Mutations in a minibinder directed at NrdH-redoxin

The target was NrdH-redoxin from Planctomycetota.

Target sequence: MKVVLYSRKGCHLCENAEEMLLFHHPAAVTVDIDTAIELKQLYSLRVPVLVIDEQVALEGNFQEHEIVRCLKTLAK

Starting binder sequence: SEEAEIAKVKKKVAKVLPKAKAIGLYLLEASENGTVSSAIISAFMRLRRRVVRLIKKMAKVKTRKEAEKVLREMKKVHKAMKKVKAQ

Folding the sequences together gives this model.
């Protein structure tokens, strides 16, 4: 299971999402969208974006129980 | 090699993290059901932040010594989490 959080510096929703995600799935990778033009174009208005196995699972203002549910559903 | 020794320590940290996660899932459910005090939740949240900081630090370690320090701190935080859960 590949878990990626698309994030940006100075984004409080992104910082909260990263803390919640890393606690429940320490292997998750955080990607700063400002490192690539294509990532900014795709995600700048949507961060934080949680992508699991290359599909968007959650985006925007999502809560910890939603993260836990997504990880549990895909943990098999 | 140094890289291989760091990887061994990272595996040990990876064995501690599921135990800390289990405590977190228990307390998250208990908080939603209102069966634990706000003081217990606050204490746990401080420890959770320490776990997350240690996860980030482990990703940046360059030496076995640094990796072992992170492992020792992670074990201390996990022990503290168990005490919070027991309350």

All structures and binding effects described here were computed rather than measured, and may be mistaken.

1. Mutating the binder from L to Y at position 28 and K to N at position 56 was predicted to be highly unfavorable for binding. In the starting design, L28 in helix 1 rested against target E64, while K56 in helix 2 formed a salt bridge with target E18 and touched L22. The candidate could not be placed reliably. Either added bulk or lost charge could have been responsible.

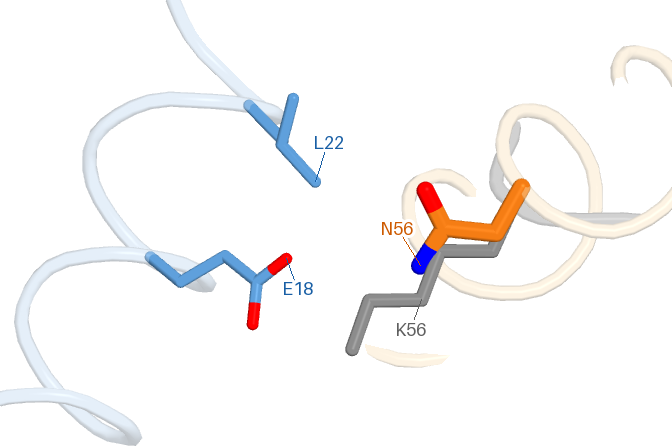
K to N at position 56 near target E18 and L22, overlaid on the earlier pose, with the old side chain gray, the new one orange and target residues blue. Only one of the repeated predictions is pictured each time, with dashes for its possible hydrogen bonds; the text follows the consensus of the predictions, so the two can differ.

2. R to T at position 48 with R to E at position 49 seemed, in the model, to diminish affinity greatly. Both helix 2 arginines had formed salt bridges with target E19, and R48 also paired with E64 and lay against F23. No dependable binding mode emerged, plausibly because two positive charges were removed and a negative one introduced beside an acidic surface.

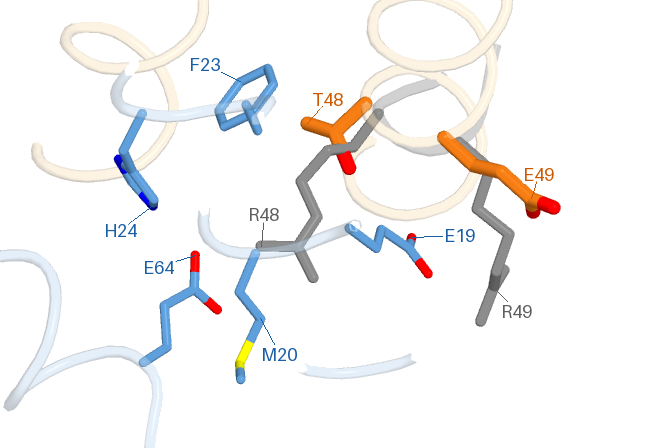
R to T at position 48 and R to E at position 49, overlaid on the earlier pose near target E19, F23 and E64.

3. The candidate with V to L at position 51 was predicted to bind more tightly than the incumbent, still the starting design. Both side chains met target F23 from helix 2, but the longer leucine probably fitted the aromatic ring more closely. Although binder M81 largely lost its contact with F23, this candidate became the incumbent.

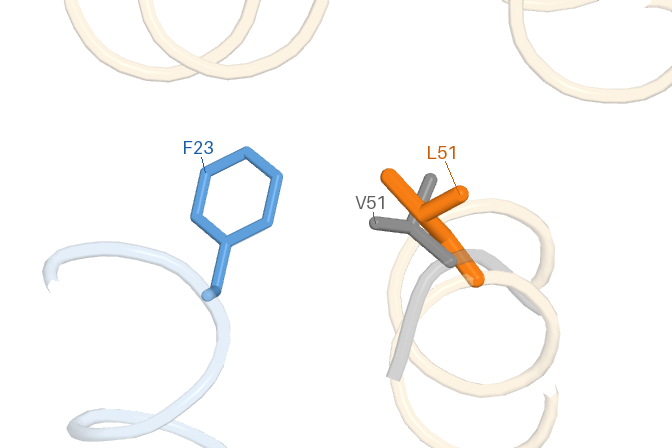
V to L at position 51, beside target F23.

4. Relative to the incumbent, R to M at position 48 with M to L at position 81 greatly weakened the predicted association, leaving no trustworthy arrangement of the complex. M81, in helix 3, had only grazed target F23. The likelier cause was therefore position 48, where methionine could not replace the salt bridges to target E19 and E64, though the pair did not isolate it.

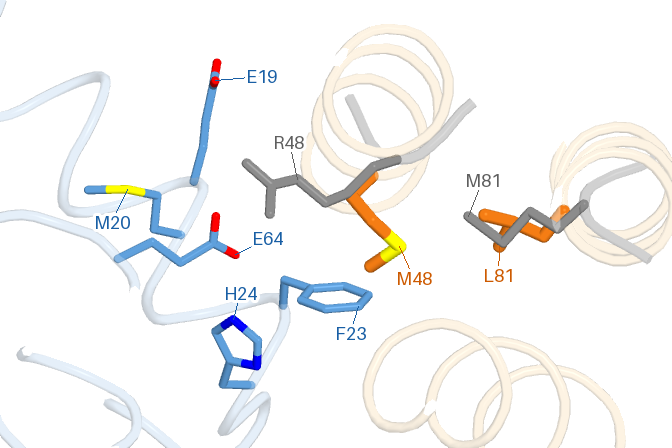
R to M at position 48 and M to L at position 81, with target E19, F23 and E64.

5. R to S at position 48 was computed to be highly unfavorable for binding, and the binder's placement became uncertain. This mutation alone established the importance of R48 in the model. Serine presumably lacked both the charge to engage target E19 and E64 and the length to cover F23.

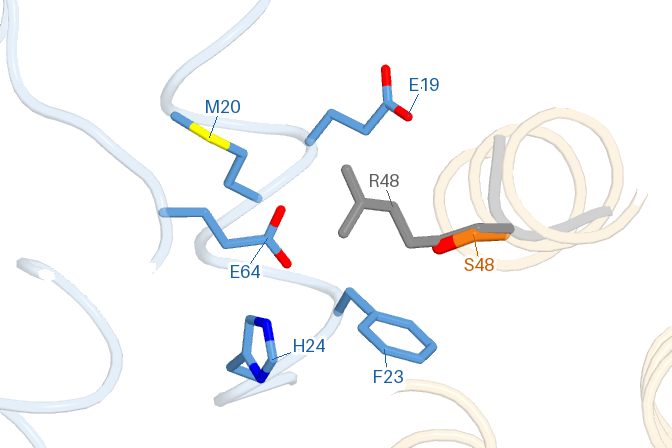
R to S at position 48, overlaid on the earlier pose near target E19, F23 and E64.

6. L to V at position 17 seemed to diminish predicted affinity sharply. L17, in helix 1, had leaned against target P26 in a loop, whereas the candidate had no convincing docked position. Valine may have been too short to reach the proline, and its branching near the backbone also suits helices less well.

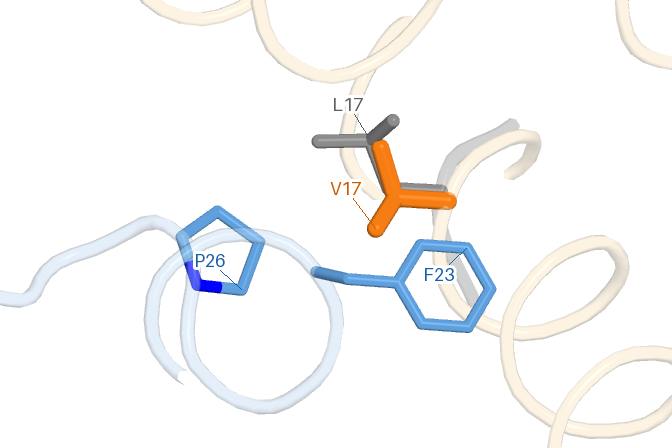
L to V at position 17, near target F23 and P26.

7. The candidate with A to K at position 4 was expected to bind about as tightly as the incumbent. Neither residue at this helix 1 position made lasting contact with the target, so the added charge apparently found no partner. The mutation was not retained.

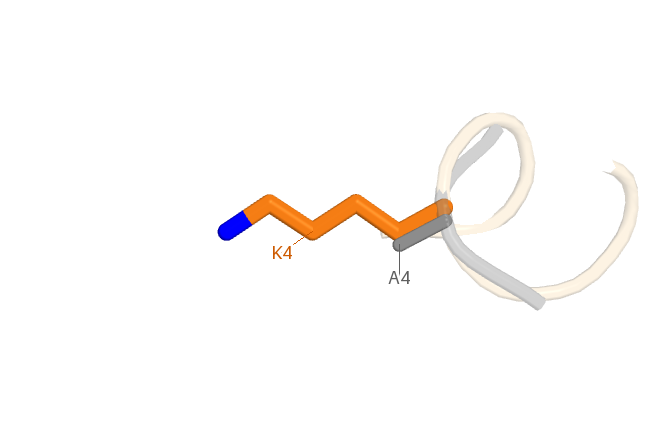
A to K at position 4, with no target residue close enough to be drawn.

8. Relative to the incumbent, K to R at position 21 with V to A at position 36 strengthened the modelled association, and both were carried forward. In helix 1, R21 still lay against target H24 but lacked the hydrogen bond that K21 had made to its backbone. Position 36, in a loop, had no persistent target contact before or after. The contacts did not explain the gain, and neither mutation could be credited alone.

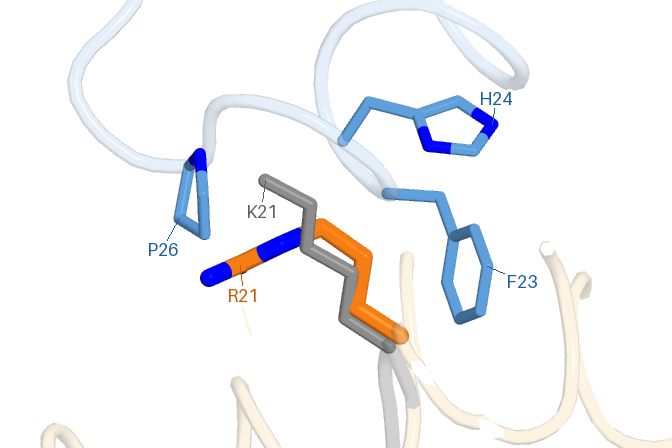
K to R at position 21, near target F23, H24 and P26.

9. L to A at position 28 was predicted to be highly unfavorable for binding. Alanine lost the contact with target E64, while binder L25 separated from target H24 and V68, and binder F44 from F23. New contacts with F23, from binder A20 and R21, did not compensate. The leucine thus appeared to help seat the surrounding interface.

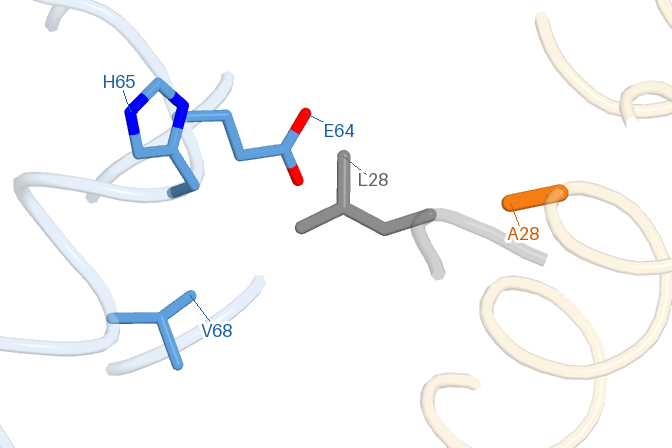
L to A at position 28, near target E64, H65 and V68.

10. R to Q at position 21 with L to Y at position 25 seemed to diminish computed affinity. Q21 exchanged contact with target H24 for a hydrogen bond to the F23 backbone. Y25, also in helix 1, preserved the contacts with target H24 and V68, but binder L28 lost E64. The bulkier ring may have displaced that neighbor, although the two effects could not be separated.

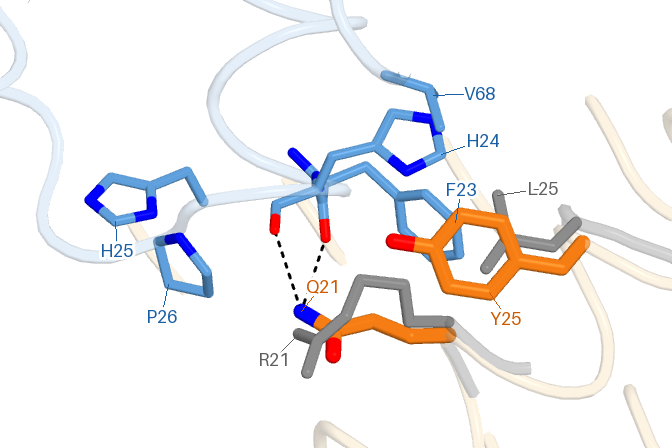
R to Q at position 21 and L to Y at position 25, with target F23, H24 and V68.

11. The candidate with L to V at position 51 was predicted to bind far less tightly than the incumbent. The restored valine still touched target F23, and new hydrogen bonds linked binder R21 to the F23 backbone and binder E32 to target H65. The decline despite these additions suggested again that a close fit against the F23 ring mattered.

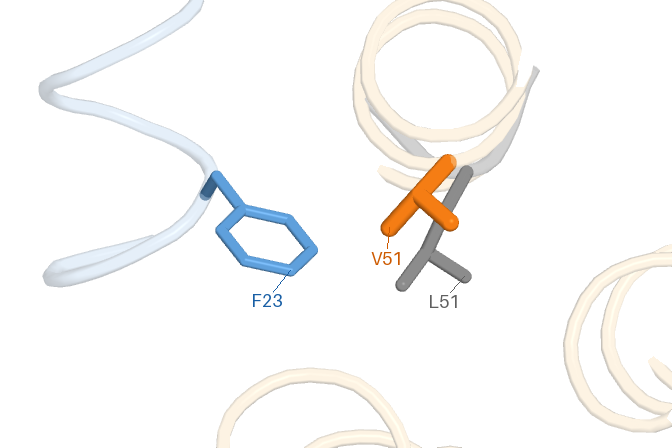
L to V at position 51, beside target F23.

12. Relative to the incumbent, L to H at position 28 with R to V at position 48 greatly weakened the predicted association. No credible pose was obtained. Both original residues had engaged target E64, and R48 also E19 and F23. Losing the arginine might have sufficed, so little could be concluded about histidine at position 28.

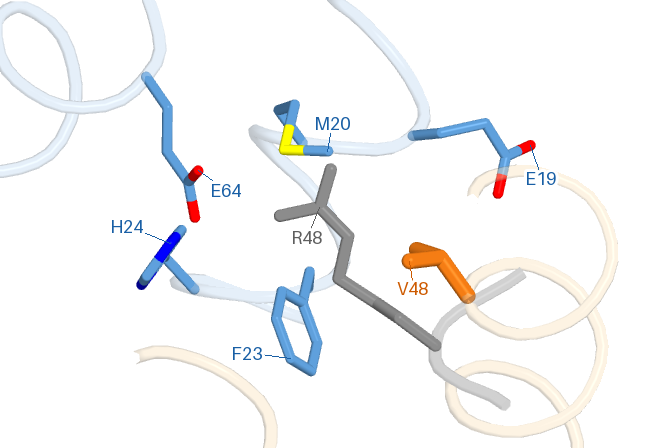
R to V at position 48, near target E19, F23 and E64.

13. I to L at position 55 was unfavorable for binding in the model. I55 had reached target P26 from helix 2, whereas leucine merely brushed L22, and a hydrogen bond gained between binder R21 and the target F23 backbone did not offset this. Since the two residues are isomers, the preference probably reflected shape.

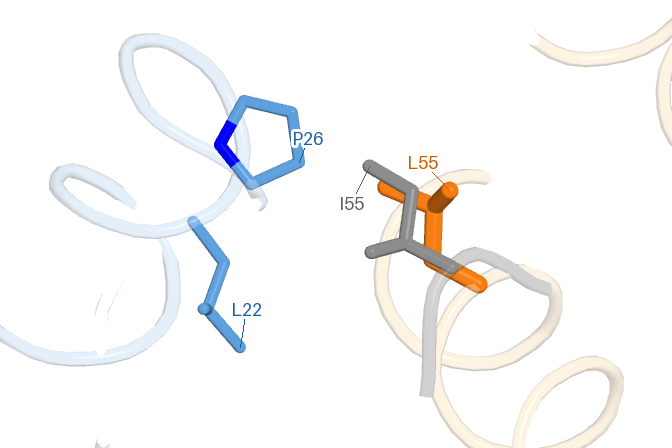
I to L at position 55, near target L22 and P26.

14. L to H at position 17 seemed to enhance predicted affinity greatly, and the candidate became the incumbent. Histidine kept the contact with target P26, added one with F23 and formed a hydrogen bond to the F23 backbone. Binder R21 also gained hydrogen bonds to the backbone and side chain of target H24. A flat, polar ring apparently suited a site that offered both nonpolar surface and an accessible backbone.

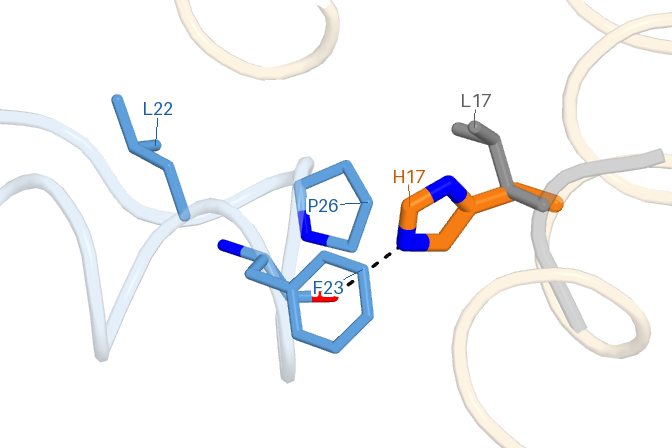
L to H at position 17, near target L22, F23 and P26.

15. The candidate with L to K at position 25 and I to V at position 55 was expected to bind far less tightly than the incumbent. V55 still reached target P26, but K25 abandoned H24 and V68. Binder R21 gained contact with target F23 but lost its hydrogen bond to the H24 side chain, while binder L28 and R49 lost E64 and E19, respectively. Placing a charge against nonpolar V68 was the likelier, though unproven, cause.

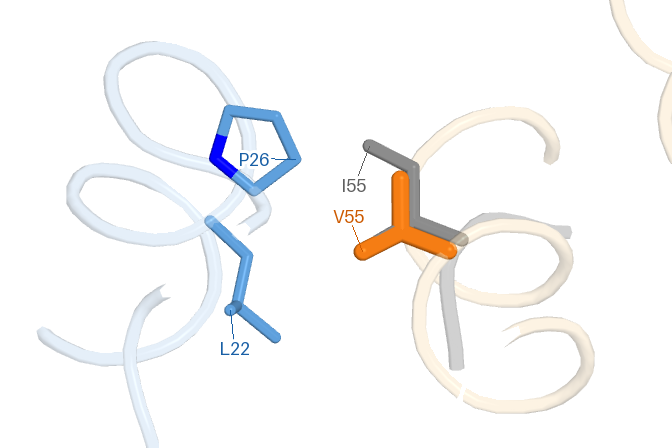
I to V at position 55, near target L22 and P26.

16. Relative to the incumbent, R to D at position 21 with L to Y at position 28 greatly weakened the computed association and left the pose unresolved. Aspartate, short and negative, was unlikely to reproduce the hydrogen bonds from R21 to target H24, and tyrosine may have crowded target E64 where leucine had fitted. Their separate contributions remained unknown.

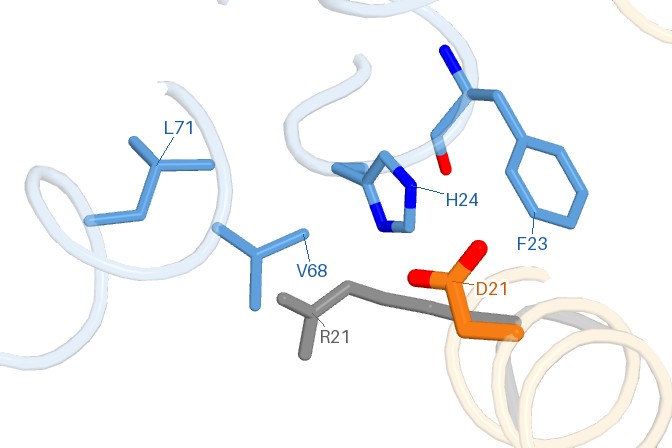
R to D at position 21, overlaid on the earlier pose near target F23, H24 and V68.

17. K to S at position 56 was predicted to be unfavorable for binding. Serine lost the salt bridge with target E18 and scarcely reached L22, suggesting that lysine contributed through both its charge and its hydrocarbon stem. The incumbent was kept.

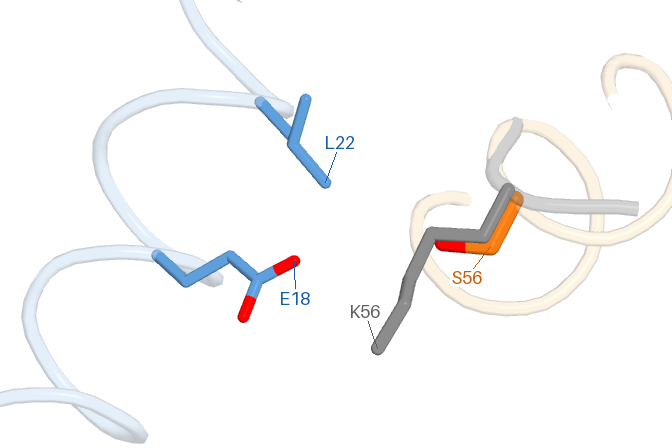
K to S at position 56, near target E18 and L22.

The best design was candidate 14, which had a confidently modelled interface and was predicted to bind far better than the start. It carried L to H at position 17, K to R at position 21, V to A at position 36 and V to L at position 51.

Final binder sequence: SEEAEIAKVKKKVAKVHPKARAIGLYLLEASENGTASSAIISAFMRLRRRLVRLIKKMAKVKTRKEAEKVLREMKKVHKAMKKVKAQ

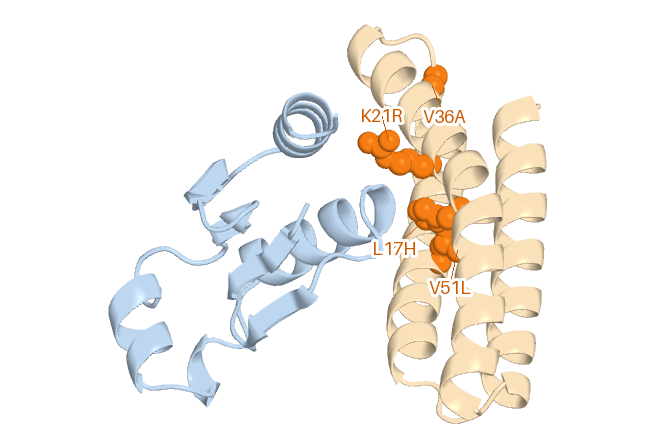
The final complex, with the target pale blue, the binder pale orange and side chains that differ from the start as orange spheres.

Overall, the predictions favored a binder that surrounded target F23 with nonpolar side chains, namely F44, L51 and V52, and added H17 to touch the ring and bond to its backbone. They favored isoleucine at binder position 55 against target P26, arginine at 21 for hydrogen bonds to target H24, and leucines at 25 and 28 against target V68 and E64. The target's glutamates called for long, positive side chains, above all binder R48 between E19 and E64, and also K56 at E18.

The predictions disfavored replacing R48, shortening the side chain at binder position 17, 28, 51 or 56, and substituting leucine at 55. On the weaker evidence of paired mutations, they also argued against negative charge at 21 or 49, lysine at 25, and aromatic rings at 25 or 28.